The target was a UPF0033 domain-containing protein from Rhodobacterales.

Target sequence: MDTDAYDPGIPPDLVIDTRGLLCPLPVLRARKALKALEPGAILEMSADDPAARIDVPHFCTEQGHVLLSLREDGADLVFRLRKGG

Starting nanobody, numbered sequentially along the chain: EVQLVESGGGLVQPGGSLTLSCAASGFTFSNYIMAWYRQAPGKKRELVAGIFTDGGTYYADSVKGRFTISRDNAKNSVYLQMNSLRAEDTAVYYCAAFTSPTKTWVPYEYYWGQGTLVTVSS

Computed backbone of the complex, before any changes:
């Protein structure tokens, strides 16, 4: 398995749901959740504020995390990110 | 190679208008969310406006009603029309591009331009 490339079959280490929250609240929740994880762990988070499509990626870059992948299901957005060291 | 090149910045008086442009290359433009950020001296870079692949838009509260984001997929360009400018709009404005989500998991990519300075001063 190539660990440098995203594999959608790898389950996340933690899942959080931030639907119903407006930015910046989803990334604040992600920040709190990431504090509980070790570097390299995968967080999956859902959101439904369209601004999260911009805010979550920016949060990852600013805080040193890696946004691995994303998808949508109707209005729901789902992100997978890897905690940086 | 991805490049985002901003233009249109300058000095303008309060109440004035400017149009910023960002020319993009190196990716399939129509598949990316485009956005404008700004950074004033001594402050964090902040999101100003975004435009999604379906044409939906987002604006920070501080610019609603004054700024309009638009895109031209045929020209691989995104624009920011800034009206009723105020001194607090003074900043370096950055064009950004982000992978748009799809119904399947996709890898994420994200790019910045080099910025264009907007100064609002009497």
């Amino acid at each position: 398995m190539d660990t440098d490339a995203y594999d959608p079959g790898i389950p996340p280490d933690l899942v959080i749901d931030t639907r119903g929250l407006l930015c910046p609240l989803p990334v604040l929740r992600a920040r709190k959740a990431l504090k509980a994880l070790e570097p390299g762990a995968i967080l999956e988070m859902s959101a439904d504020d369209p601004a999260a499509r911009i805010d979550v990626p920016h949060f990852c870059t600013e805080q040193g995390h890696v946004l691995l992948s994303l998808r949508e299901d109707g209005a729901d957005l789902v992100f997978r990110l890897r905690k940086g060291g | 190679e991805v490049q985002l090149v901003e233009s249109g910045g300058g000095l303008v008086q309060p109440g004035g208008s400017l149009t910023l442009s960002c020319a993009a290359s190196g990716f399939t433009f129509s598949n990316y969310i485009m956005a404008w950020y700004r950074q004033a001296p001594g402050k964090k870079r902040e999101l100003v406006a975004g435009i999604f692949t379906d044409g939906g838009t987002y604006y920070a509260d501080s610019v609603k009603g004054r700024f309009t984001i638009s895109r031209d997929n045929a020209k691989n360009s995104v624009y920011l029309q800034m009206n009723s400018l105020r001194a607090e709009d003074t900043a370096v404005y950055y064009c950004a591009a982000f992978t748009s989500p799809t119904k399947t998991w996709v890898p994420y990519e994200y790019y910045w331009g080099q910025g264009t300075l907007v100064t609002v001063s009497s």

All structures and binding effects described here were computed, not measured.

Trial 1 made the edit I33A in the binder's CDR1. The starting design, which served as the first reference, could not be placed reliably on the target, so the contacts of I33 were unknown. With I33A, the binder was predicted to bind less avidly. It had no dependable pose either, so lost hydrophobic packing was only a possible explanation.

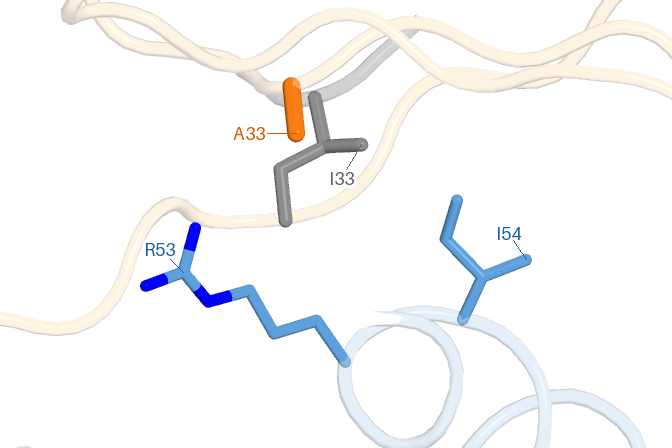
I33A beside target R53 and I54, with the old side chain in gray, the new one in orange and target residues in blue. Only one of the repeated predictions is pictured each time, with dashes for its possible hydrogen bonds; the text counts only contacts that most of the models share.

Trial 2 combined I33Q with W105Y in CDR3, replacing two residues whose partners were undefined. Against the reference, the pair likely lost on predicted binding. Both edits reduced nonpolar surface, but the variant's placement was too uncertain to show whether that mattered.

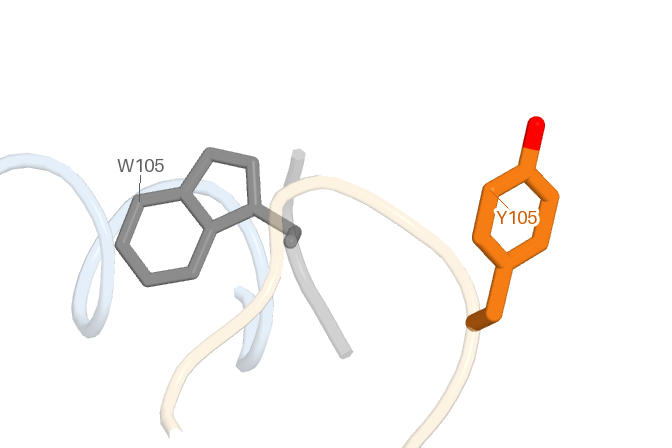
W105Y, with the old binder laid onto the new pose and no target residue near enough to draw.

Trial 3 paired W105Y with P107R, also in CDR3, again without known contacts to start from. The computed binding call was a loss. No clear binding mode emerged. Removing the proline may have loosened the loop, although the smaller ring at binder position 105 could equally have been responsible.

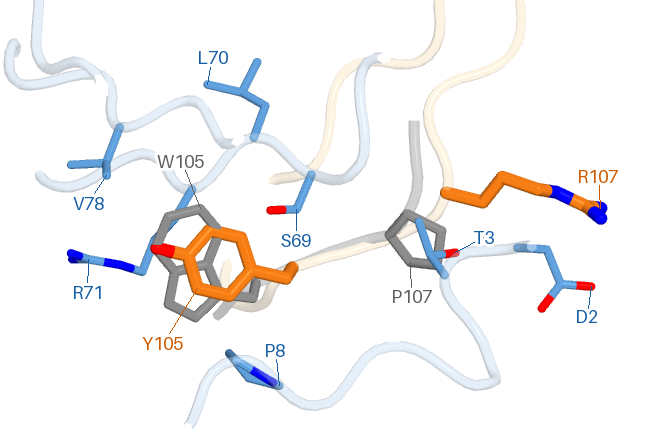
W105Y and P107R, with target residues including P8, S69, L70, R71 and V78.

Trial 4 replaced two tyrosines of unknown role, through Y58I in CDR2 and Y108R in CDR3. With the reference as the baseline, the edits lowered predicted affinity. Two aromatic rings were gone and a positive charge was added, but no trustworthy contacts were available to explain the result.

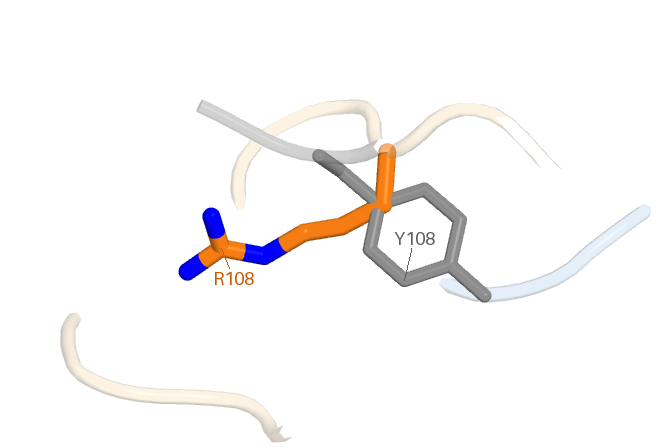
Y108R, with the old binder overlaid on the new pose and no target residue within drawing range.

Trial 5 tried F52L in CDR2 and T99I in CDR3, neither position having an established partner. With these edits, the binder was expected to hold the target less tightly. Its pose remained unresolved, and the effect of losing a ring could not be separated from that of losing a hydroxyl.

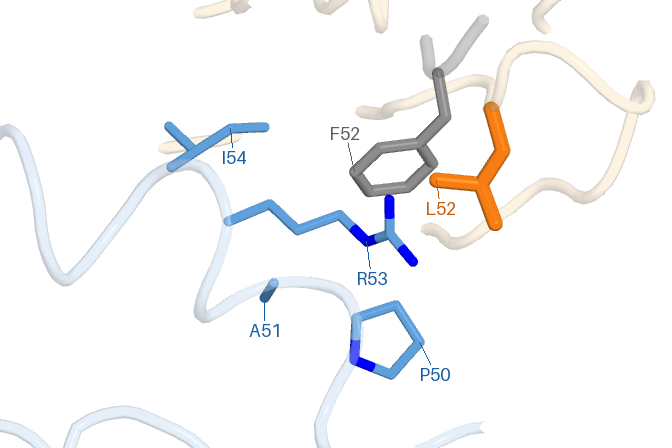
F52L, shown with target P50, A51, R53 and I54.

Trial 6 joined I33L to T104H in CDR3, with the old contacts still undetermined. In the predictions, the pair likely lost to the reference. One edit moved a side-chain branch and the other added an imidazole ring, but the modelled complex was too doubtful to suggest a cause.

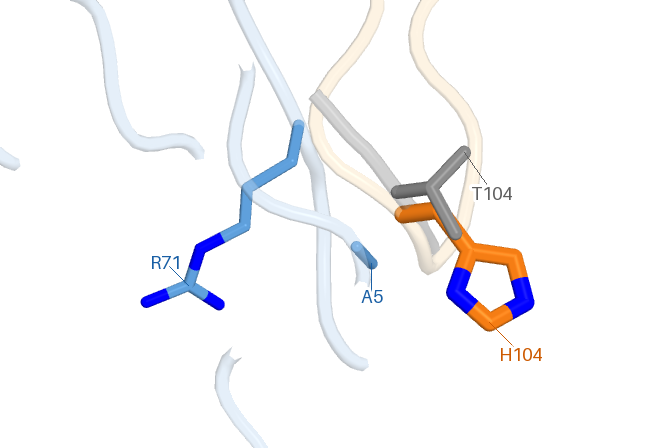
T104H, shown with target A5 and R71.

Trial 7 made F98L and T104E, both in CDR3, where the original residues had no assignable contacts. The computed binding call was a large gain, and this variant became the reference. The binder now had a well-defined pose, in which L98 grazed target I54 and E104 brushed target L70 and R71. Such light contacts hardly explained the size of the gain. The smaller leucine may have let the loop settle, or the glutamate may have complemented the charge of target R71, but neither edit was tested alone.

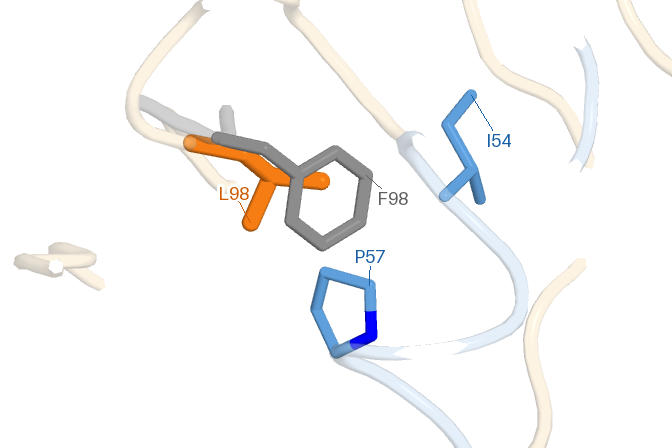
F98L, shown with target I54 and P57.

Trial 8 made the single edit W105M. In the reference, W105 lay against target P8 and the strand residues S69, L70, R71, V78 and R80. Relative to that baseline, the edit sharply lowered predicted affinity, and the defined pose disappeared. A slender, flexible methionine probably could not cover the surface spanned by the broad, rigid indole.

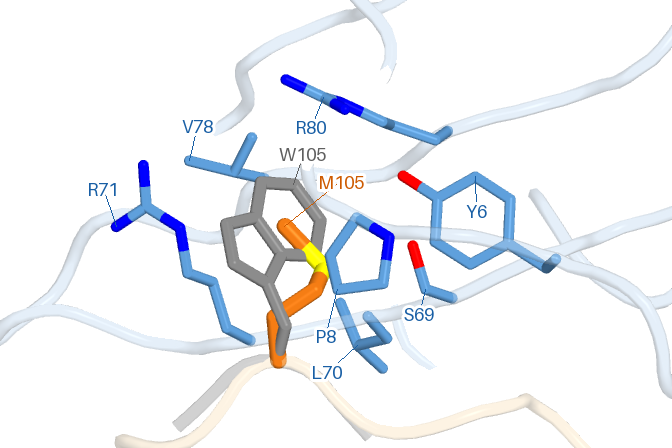
W105M among target Y6, P8, S69, L70, R71, V78 and R80.

Trial 9 combined F52Y and E104W. Binder F52 had rested on R53 and I54 in a target helix, while E104 only skimmed target L70 and R71. With both edits, the binder was predicted to bind far less avidly, and it could no longer be placed reliably. A hydroxyl may have fitted poorly against the helix, or exchanging an acid for a bulky ring may have disturbed CDR3.

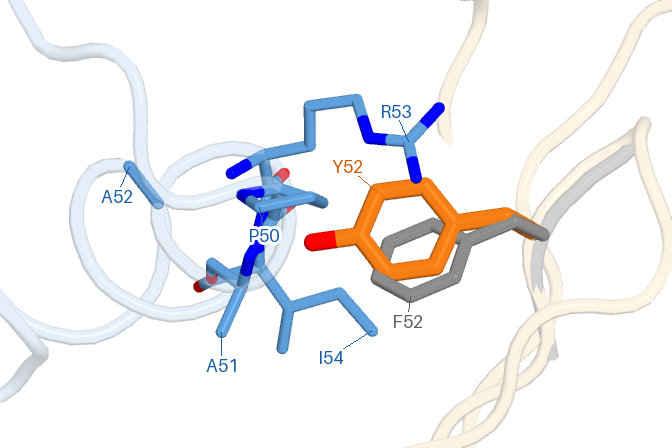
F52Y near target P50, A51, A52, R53 and I54, with the variant laid onto the reference pose.

Trial 10 made P101N and Y108F in CDR3. P101 had nestled against target R53, L70, R71 and E72. Y108 had contacted target P57, L67 and L70, and shared a backbone hydrogen bond with target L68. Against the reference, the pair likely lost heavily on computed binding. No credible pose remained. Asparagine would give up proline's rigidity and nonpolar packing, but this trial alone could not rule out a cost from the missing tyrosine hydroxyl.

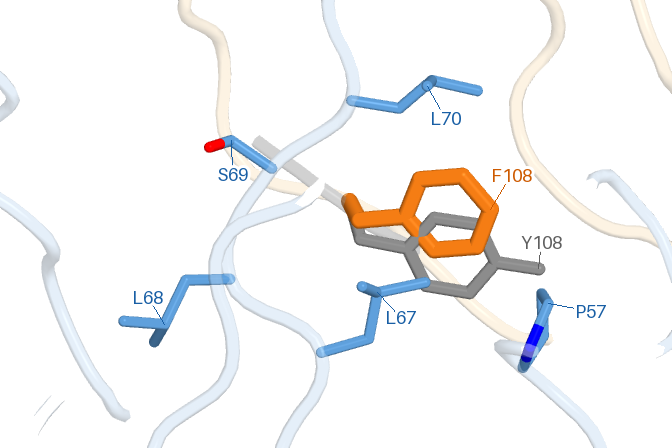
Y108F beside target P57, L67, L68, S69 and L70.

Trial 11 paired F52L with T99Y. Binder F52 had covered target R53 and I54, and T99 had leaned on target L70. The predicted binding call was a large loss, with no reliable new contacts. Leucine may have been a poor substitute for a flat ring, or tyrosine may have overfilled the space occupied by threonine.

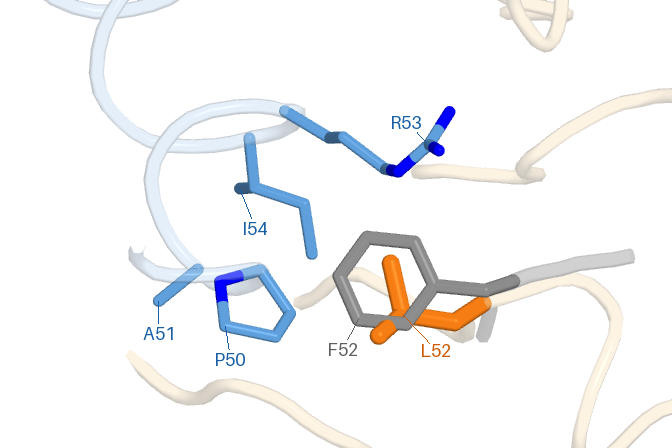
F52L next to target P50, A51, R53 and I54.

Trial 12 introduced I33F and V106D. Binder I33 had sat against target R53 and I54, while V106 met target L70 through both packing and a backbone hydrogen bond. Compared with the reference, the edits greatly lowered modelled affinity and left the pose uncertain. Phenylalanine may have crowded the helix, and aspartate would pay to shed water beside a leucine. Either could have accounted for the loss.

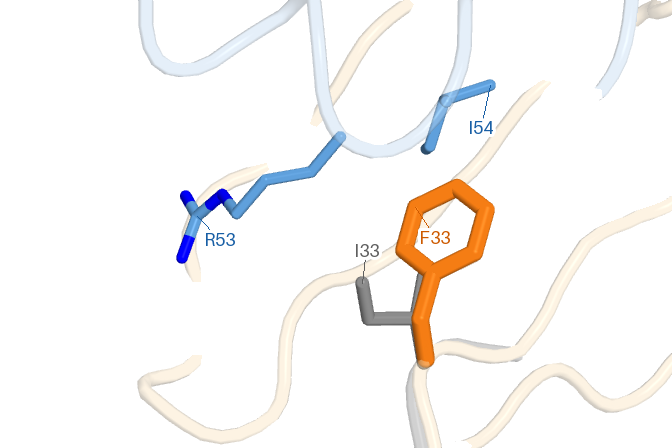
I33F near target R53 and I54, with the variant overlaid on the reference pose.

Trial 13 made F52E and W105K. F52 had engaged target R53 and I54, and W105 had spanned the patch around target P8, R71 and R80. With these edits, the binder was expected to bind far more weakly, and no binding mode could be assigned. Any attraction between the glutamate and target R53 apparently failed to repay the lost aromatic packing, and the target's arginines may have repelled the lysine.

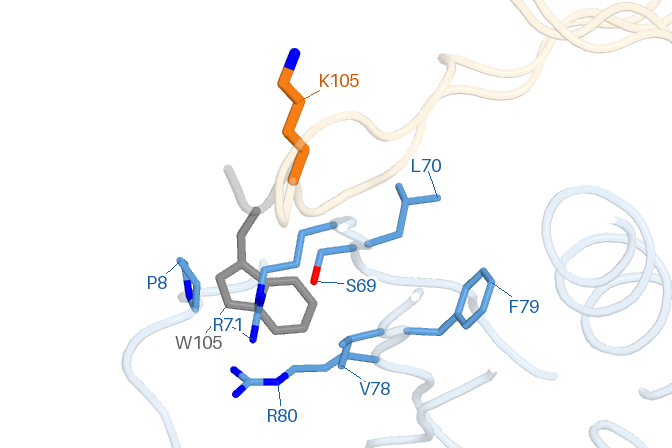
W105K with target P8, S69, L70, R71, V78, F79 and R80, the variant laid onto the reference pose.

Trial 14 combined I33L with Y110L in CDR3. I33 had contacted target R53 and I54, whereas Y110 just reached target T61. The pair likely won on predicted binding and was carried into the new reference. Both leucines kept their predecessors' partners, and the new contacts appeared elsewhere. Binder framework residue Y37 hydrogen-bonded to target H58, binder D54 formed a salt bridge with target R53, and binder L98 settled onto target P57. This suggested a small reseating along the helix, although neither edit could be credited individually.

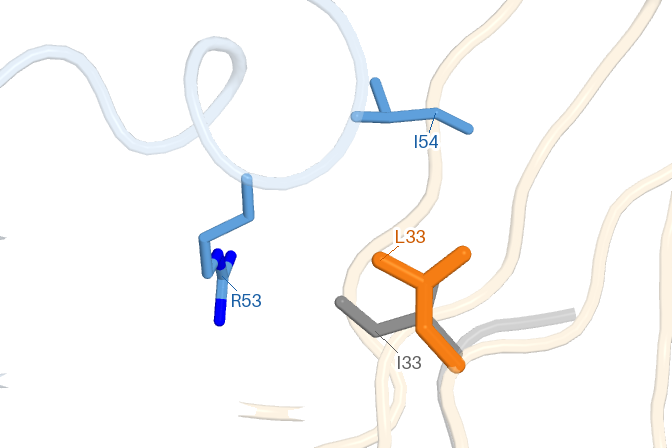
I33L beside target R53 and I54.

Trial 15 made Y58W and E104D. Binder Y58 had rested on target I54, and E104 had lain at the edge of target L70 and R71. The computed binding call was essentially no change, so the reference was kept. W58 and D104 had the same partners as before, plausibly because one position stayed aromatic and the other acidic.

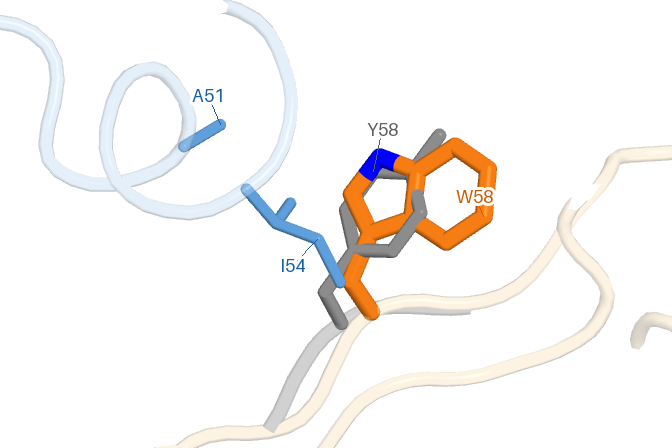
Y58W, shown with target A51 and I54.

Trial 16 tested Y108F alone. The tyrosine had lain against target P57, L67 and L70, with its backbone bonded to that of target L68. With the reference as the baseline, the edit raised predicted affinity and was adopted. F108 retained all of these contacts, so the likely benefit was the removal of a polar hydroxyl from a nonpolar patch. This also pointed to P101N as the cause of the loss in trial 10, although the reference had changed since then.

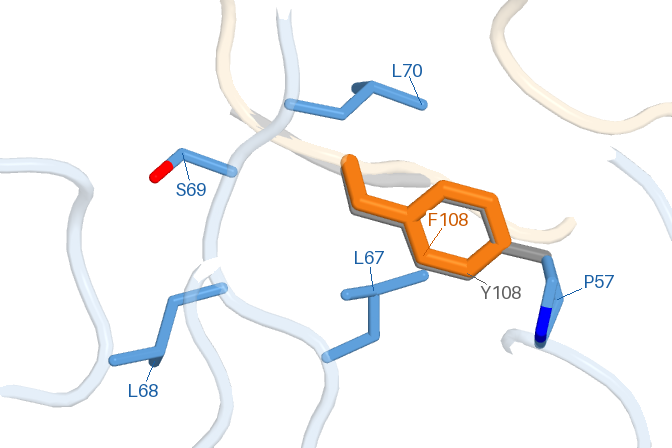
Y108F, shown with target P57, L67, L68, S69 and L70.

The best design was the trial 16 variant, carrying I33L, F98L, T104E, Y108F and Y110L. Its interface was modelled with confidence, and it was predicted to bind far better than the start.

Final sequence: EVQLVESGGGLVQPGGSLTLSCAASGFTFSNYLMAWYRQAPGKKRELVAGIFTDGGTYYADSVKGRFTISRDNAKNSVYLQMNSLRAEDTAVYYCAALTSPTKEWVPFELYWGQGTLVTVSS

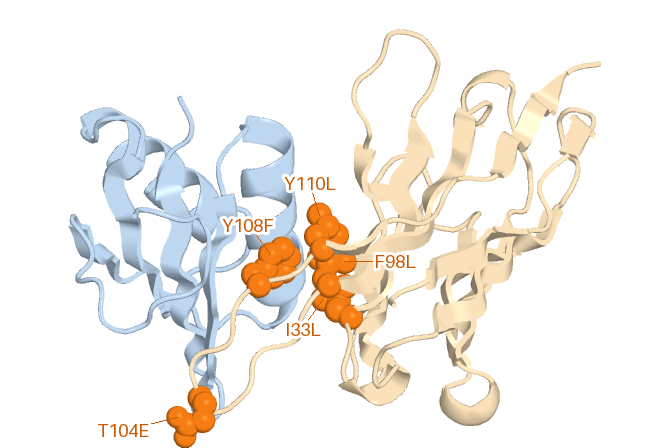
The whole final complex, with the target in pale blue, the binder in pale orange and side chains that differ from the start as orange spheres.

Overall, the predictions favored a binder that gripped both a target strand and the neighboring helix. Along the strand, binder T102, V106 and F108 made backbone hydrogen bonds to target E72, L70 and L68, respectively. The best-supported side-chain preferences, each isolated by a single edit, were tryptophan at binder position 105 for broad coverage and phenylalanine at 108 for the nonpolar patch. Binder T99 and P101 added packing on target L70, and binder P107 rested on target Y6.

On the helix, the predictions favored a medium aliphatic residue at binder position 33 and phenylalanine at 52, both against target R53 and I54. Either tyrosine or tryptophan served at binder position 58, and leucine at 98 met target P57. Binder D54 supplied the salt bridge, while framework Y37 and L47 engaged target H58.

The predictions argued against replacing binder W105 or shrinking position 33 to alanine. With less certainty, because these edits came in pairs, they also disfavored replacing binder F52 or P101, putting large rings at 33, 99 or 104, and placing an acid at 106.